# Fitting a helical minibinder to a DUF538 family protein

An exposed hydrophobic patch poses a chemical problem: a binder has to cover the nonpolar side chains closely while accommodating the backbone groups and charges among them. On the target, a DUF538 family protein from flowering plants (Mesangiospermae), the site consisted of strands and loops that mixed aliphatic residues with tryptophan, glutamine and arginine.

Target sequence: MAGSVAVEEGRRAGAEVVHGAAECYQHSLKMLEELGFPKGVLPLKNLEECGWVQATGFVWMKQREPYEHFFKGTNTRVRYDREVTAYVESRRMKRMTGVRSRQVMLWVPITEMSMQPDGEKIYFKSAVGIGRAFPVSAFVDDDEEKEEEEEKKLDEEKMNGDQKAVEAP

Starting sequence of the 64-residue minibinder: MSDEERAEKVLDFVRNYARKNGIKFSEKKRKAFERLEKKLRKNMGDEDKGVKYWIALMKLLMSQ

Here is the predicted structure of the unmutated complex.
Amino acid sequence: MAGSVAVEEGRRAGAEVVHGAAECYQHSLKMLEELGFPKGVLPLKNLEECGWVQATGFVWMKQREPYEHFFKGTNTRVRYDREVTAYVESRRMKRMTGVRSRQVMLWVPITEMSMQPDGEKIYFKSAVGIGRAFPVSAFVDDDEEKEEEEEKKLDEEKMNGDQKAVEAP
Amino acid sequence: MSDEERAEKVLDFVRNYARKNGIKFSEKKRKAFERLEKKLRKNMGDEDKGVKYWIALMKLLMSQ
């Protein structure tokens, strides 16, 4: 097969592989939706390559560079390495690599995440085996977060204008 | 914050976790804890080693 990329080997063998930021972004959103996760739970940026081995659930997502995200809804900082990997199944990601959360003055590896049975909370498990659950609403994506910030700015402008204008709504 | 201050906050977390979960310390577990505590304090300036010893401390607490 002339011009084909090298076949993936090892745990990546048989993967569906996509390249480019737009395709990887759509691939990751489709994966999250299929697994039952909110799209904001993995806010990776500028993805270059993503793969998914359907037979085993192994996935990888390679960013252009490491990325640190602040989740307002959980008041937590999370670092994503250039490459994040996991084994995925319905409502669960396990054996995660490349994800660390700032806890106890340290960057602690997060190794699993799973939707709780009622779909209301997401459980995150650290390398120690101890975890925390957070409401799904804490994981807005960038677009939703931007819309919320715009709404807040508009509300604040109305409040300030009302105070200056003497008129109450 | 100094490395020493960061180490003490980490150790406070570990001790509080043990208290909240009713973890009892045998003499063997206490001595192992003290050894890991010293390693954490000595290595808190190295993030990877700091995490390594924190994980070891927490696993020690959860061991039988």

Each trial made one edit to the best design so far, called the reference. All structures and outcomes described here were computed from models of the interface, not measured.

## Trial 1: Lys9 to Val

Lys9, in the binder's first helix, lay against target Met105. When the Val variant was examined for binding, the predicted result was a gain over the starting design. Valine kept the Met105 contact, probably offering the methionine a more compact, uncharged partner. The edit was carried forward.

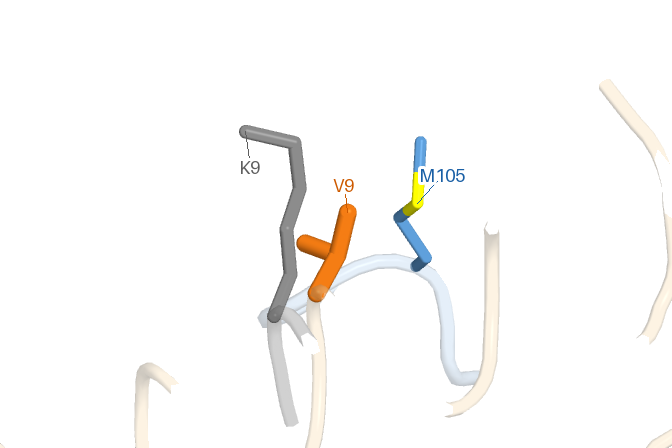
Lys9 to Val beside target Met105, with the old side chain in gray, the new one in orange and the target in blue. Each close-up shows one of several predicted models, with close polar atoms joined by dashes; the text goes by what most predictions agree on, which may be fewer bonds.

## Trial 2: Glu47 to Tyr

Glu47, in the binder's third helix, formed a salt bridge with target Arg102, touched target Trp107 and hydrogen-bonded to its backbone. Changing it to Tyr was a large predicted loss for binding. The variant could not be placed reliably, though a bulky ring plausibly fitted poorly so near the target backbone.

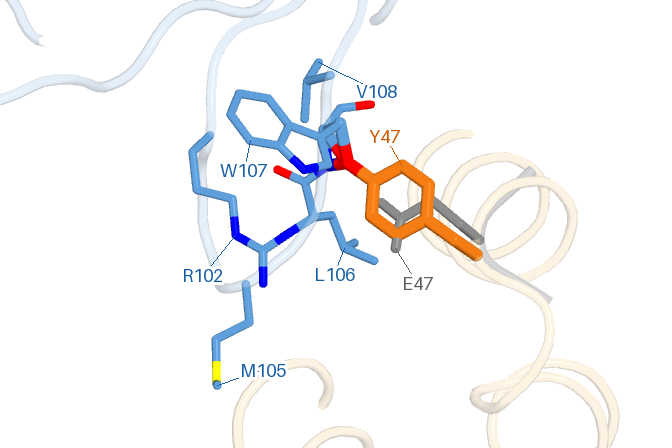
Glu47 to Tyr, with target Arg102 and Met105 through Val108.

## Trial 3: Met58 to Tyr

Met58, further along the third helix, rested on target Val128. Compared with the reference, the Tyr variant was predicted to bind less well. Its position on the target was uncertain, so a poor fit of the rigid ring remained only an inference.

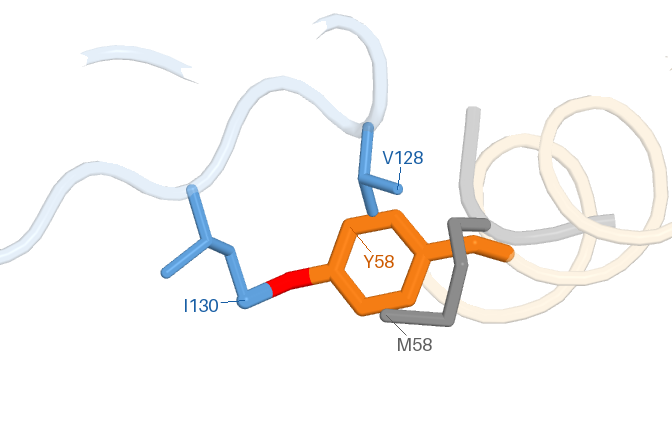
Met58 to Tyr, with target Val128 and Ile130.

## Trial 4: Met58 to Leu

The same methionine, in contact with target Val128, was next changed to Leu. Against the target, this made for a worse predicted binder. Leucine still reached Val128, so the contacts did not explain the loss, although a branched chain may have adapted less readily than methionine.

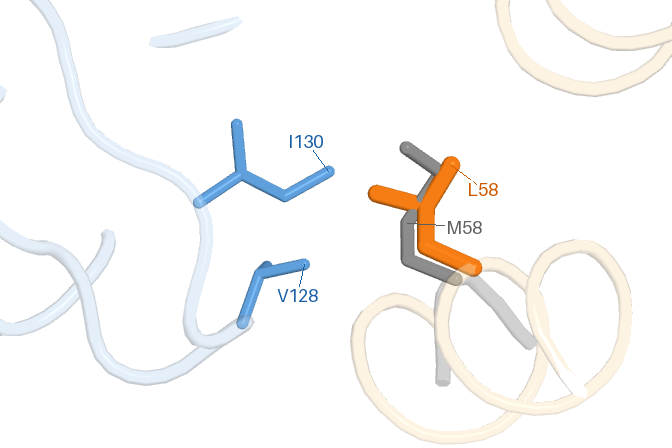
Met58 to Leu, with target Val128 and Ile130.

## Trial 5: Tyr17 to Gln

Tyr17, in the first helix, leaned on target Ile130. Binding was modelled for the Gln variant, and the result fell far below the reference. No dependable arrangement emerged. A polar amide was probably a poor substitute for an aromatic face against isoleucine.

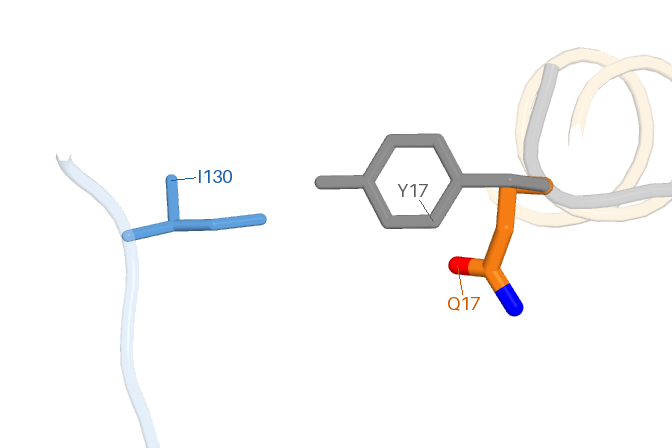
Tyr17 to Gln near target Ile130, with the variant laid onto the earlier design's pose.

## Trial 6: Glu47 to Ala

Alanine replaced the binder glutamate that paired with target Arg102 and bonded to the Trp107 backbone. The edit was a predicted loss for binding, and the geometry of the complex was left unresolved. The likely cost was that a methyl side chain could make no polar interaction.

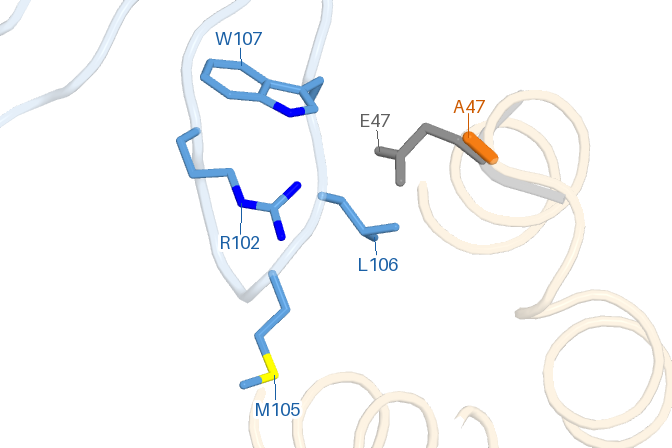
Glu47 to Ala laid onto the earlier design's pose, with target Arg102 and Met105 through Trp107.

## Trial 7: Lys59 to Ile

Lys59, in the third helix, only grazed target Ala127 and Val128. Set against the reference, the Ile variant came out worse in the prediction. It had no trustworthy placement, and the marginal contacts of the lysine offered little explanation.

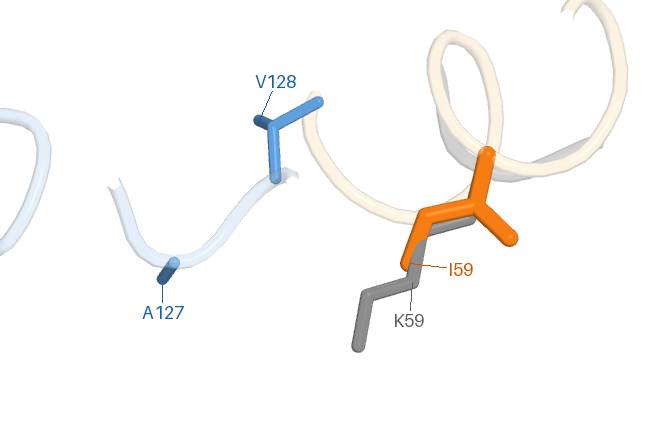
Lys59 to Ile, with target Ala127 and Val128.

## Trial 8: Trp54 to Gln

Trp54, in the third helix, spanned target Leu106, Val108 and Val128. Substituting Gln made for a weaker modelled binder. The new contacts could not be established, but glutamine presumably lacked the broad nonpolar surface with which the indole had bridged these residues.

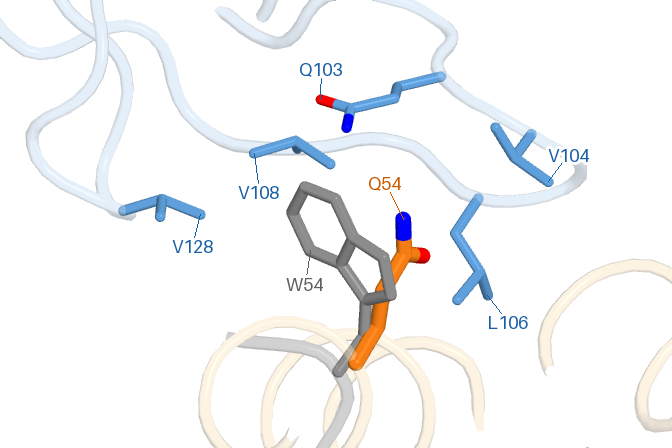
Trp54 to Gln, with target Gln103, Val104, Leu106, Val108 and Val128.

## Trial 9: Glu47 to Ser

Binder Glu47, the partner of target Arg102 and Trp107, was changed to Ser. The computed result for binding was a loss relative to the reference, with no clear bound geometry. Although serine can form hydrogen bonds, it may have been too short to reach the Trp107 backbone.

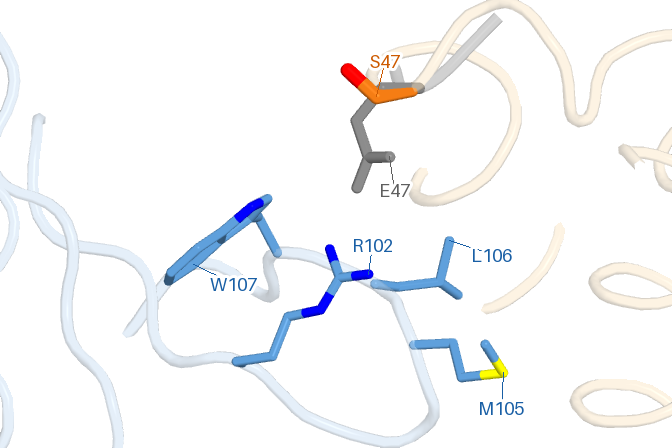
Glu47 to Ser, with target Arg102 and Met105 through Trp107.

## Trial 10: Glu47 to Asn

Asparagine then replaced the same glutamate, with its salt bridge to target Arg102 and its hydrogen bond to the Trp107 backbone. The edit was a large predicted gain for binding. Asn47 gave up the salt bridge but kept both the hydrogen bond and the packing against Trp107. Elsewhere, binder Trp54 gained contact with target Gln103 and Val104, while binder Val10 lost target Leu106 and binder Met62 lost target Val128.

The salt bridge was therefore dispensable in the model. A neutral amide may have satisfied the backbone at a lower cost of shedding water, while its shorter reach let the helix settle differently. This variant, carrying Val9 and Asn47, became the reference.

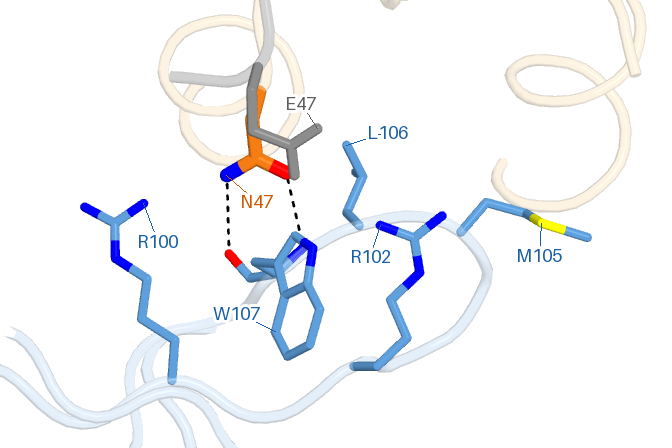
Glu47 to Asn, with target Arg100, Arg102 and Met105 through Trp107.

## Trial 11: Met58 to Ile

In the new reference, binder Met58 lay against target Ile130. By comparison, the Ile variant was predicted to bind far less well. The binder adopted a different pose, with Ile58 meeting target Gln103, Val104 and Leu106. Branching close to the backbone may have been incompatible with the earlier fit.

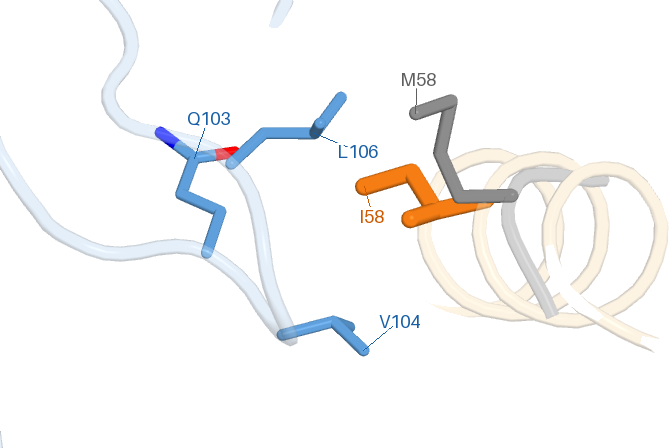
Met58 to Ile near target Gln103, Val104 and Leu106, with the old binder laid onto the new pose.

## Trial 12: Arg6 to Ile

Arg6, in the first helix, touched target Met105 and hydrogen-bonded to its backbone, while lying near the like charge of target Arg102. Changing it to Ile made for a worse predicted binder. Ile6 kept the Met105 contact but lost the hydrogen bond. Binder Val9 shifted from target Met105 to Val104, binder Phe13 left target Val104, and binder Trp54 left target Gln103. The hydrogen bond and associated packing apparently outweighed any relief from charge repulsion.

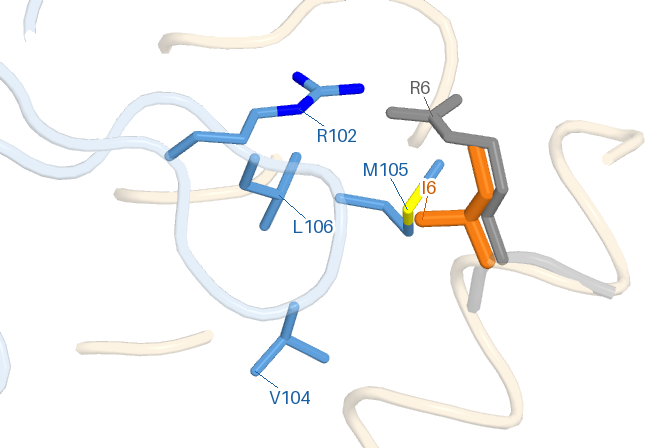
Arg6 to Ile, with target Arg102, Val104, Met105 and Leu106.

## Trial 13: Asn47 to Trp

Binder Asn47 sat against target Trp107 and bonded to its backbone. When the Trp variant was examined, the predicted result was a large loss relative to the reference. No reliable complex was obtained. The indole was probably too large to bring its own hydrogen-bond donor into position.

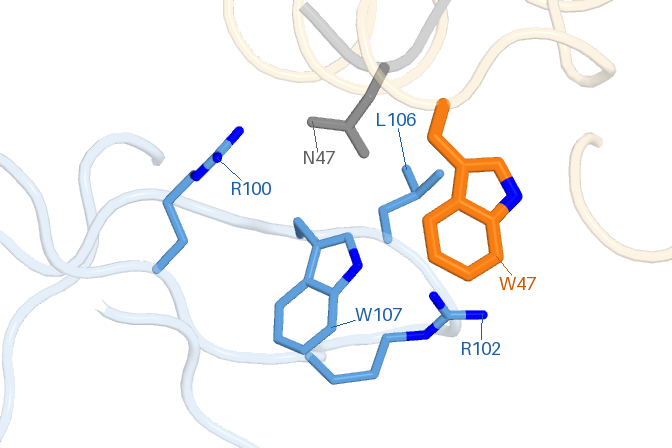
Asn47 to Trp, with target Arg100, Arg102, Leu106 and Trp107.

## Trial 14: Asn47 to Phe

Phenylalanine was also tried in place of the asparagine bonded to target Trp107. The edit was a severe loss for computed binding, and the variant's placement was uncertain. With no side-chain hydrogen-bonding group, it presumably could not engage the backbone as the amide had.

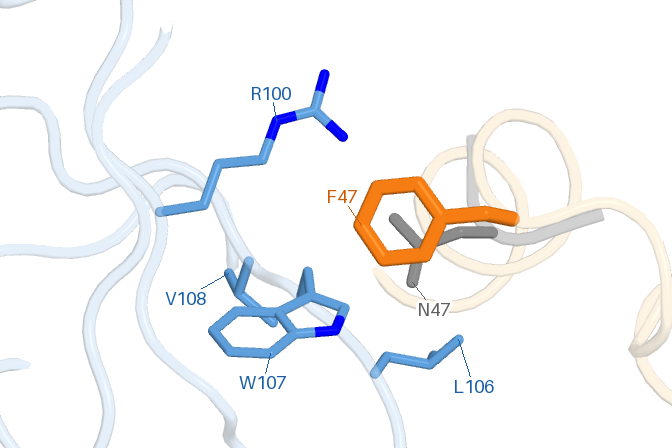
Asn47 to Phe laid onto the earlier design's pose, with target Arg100 and Leu106 through Val108.

## Trial 15: Gly50 to Leu

Gly50, in the third helix, made only glancing contact with target Leu106. Relative to the reference, the Leu variant was predicted to be far worse. Leu50 did engage Leu106, but binder Arg6 moved away from target Arg102, met Leu106 and lost its hydrogen bond to the Met105 backbone. Binder Val9 also exchanged target Met105 for Val104. The added bulk seemed to have disturbed the seating of the first helix.

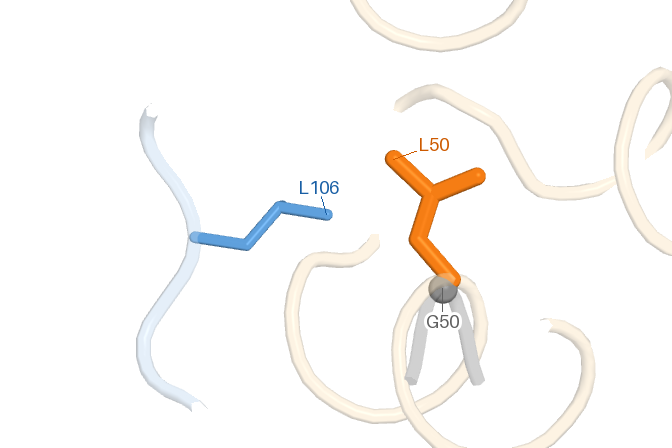
Gly50 to Leu, with target Leu106.

## Trial 16: Phe13 to Gly

Phe13, in the first helix, bridged target Val104 and Ile130. Replacing it with Gly made for a much poorer predicted binder, whose contacts could not be assigned. Removing the ring probably left a hydrophobic gap, and glycine may also have loosened the helix.

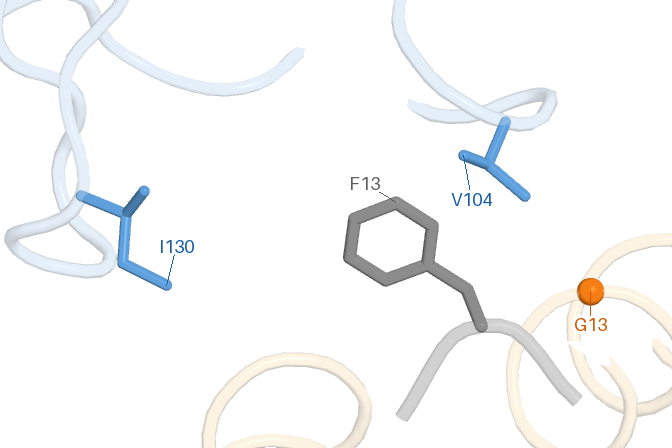
Phe13 to Gly, with target Val104 and Ile130.

## Trial 17: Val10 to Leu

Val10, in the first helix, touched target Val104. Binding was modelled for the Leu variant, and the result was a gain over the reference. Leu10 kept Val104 and recovered the contact with target Leu106, while binder Met44 gained target Met105. The longer side chain likely filled space that valine could no longer reach. The edit joined Val9 and Asn47 in the reference.

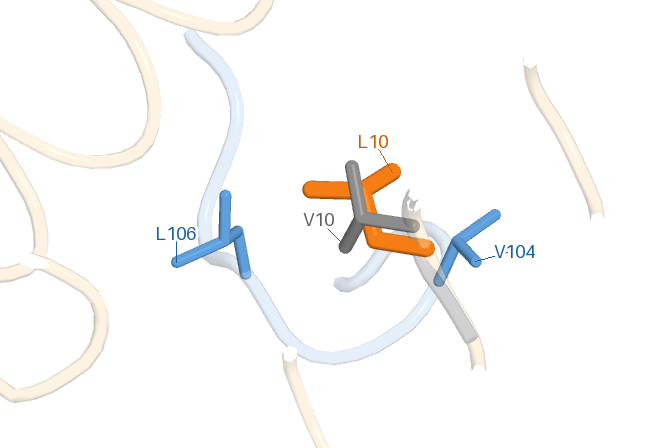
Val10 to Leu, with target Val104 and Leu106.

## Trial 18: Val51 to Ile

Val51, in the third helix, rested against target Leu106. Changing it to Ile was a predicted loss for binding. Ile51 retained Leu106 and also reached target Val108 and Pro109, so the contacts alone did not account for the result. Crowding by the extra methyl group was one possibility.

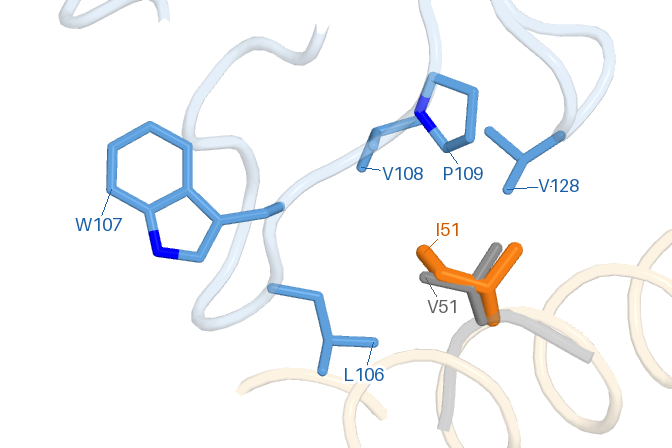
Val51 to Ile, with target Leu106 through Pro109 and Val128.

## The resulting design

The best design combined Lys9 to Val, Val10 to Leu and Glu47 to Asn. It was predicted to bind far better than the starting design, and its interface was modelled with confidence.

Final sequence: MSDEERAEVLLDFVRNYARKNGIKFSEKKRKAFERLEKKLRKNMGDNDKGVKYWIALMKLLMSQ

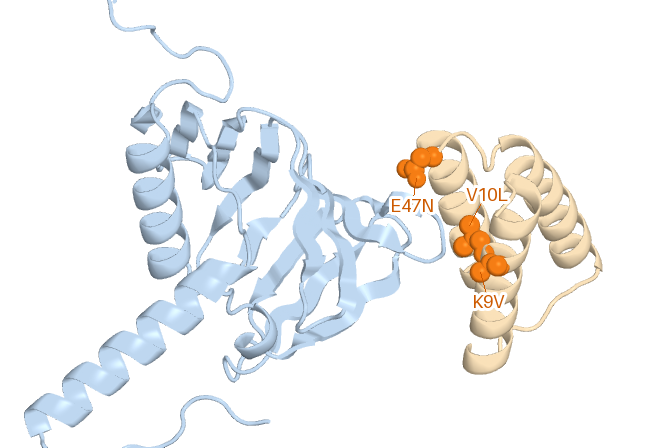
The whole final complex, with the target in pale blue, the binder in pale orange and the altered side chains Val9, Leu10 and Asn47 as orange spheres.

## What the predictions favored

The predictions favored a closely fitted nonpolar face, supported by hydrogen bonds to the target backbone. On the binder's first helix, aliphatic Val9 and Leu10 covered target Val104 through Leu106, while aromatic Phe13 and Tyr17 met target Ile130. On the third helix, the broad ring of Trp54 linked the target's Val104 to Val108 region with Val128. Flexible, unbranched methionine was preferred at binder position 58 over Tyr, Leu or Ile.

The polar anchors were binder Arg6, bonded to the backbone of target Met105, and binder Asn47, bonded to that of target Trp107. Position 47 did best with a compact neutral amide, which surpassed glutamate even without a salt bridge.

The models argued against very short or aromatic side chains at binder position 47, against stripping the rings from positions 13, 17 and 54, and against trading the hydrogen bond of Arg6 for a nonpolar contact. They also disfavored Leu at position 50 and Ile at 51 or 59. Added hydrophobic bulk was favored only selectively, as with Leu10, which extended the packing while leaving both backbone hydrogen bonds in place.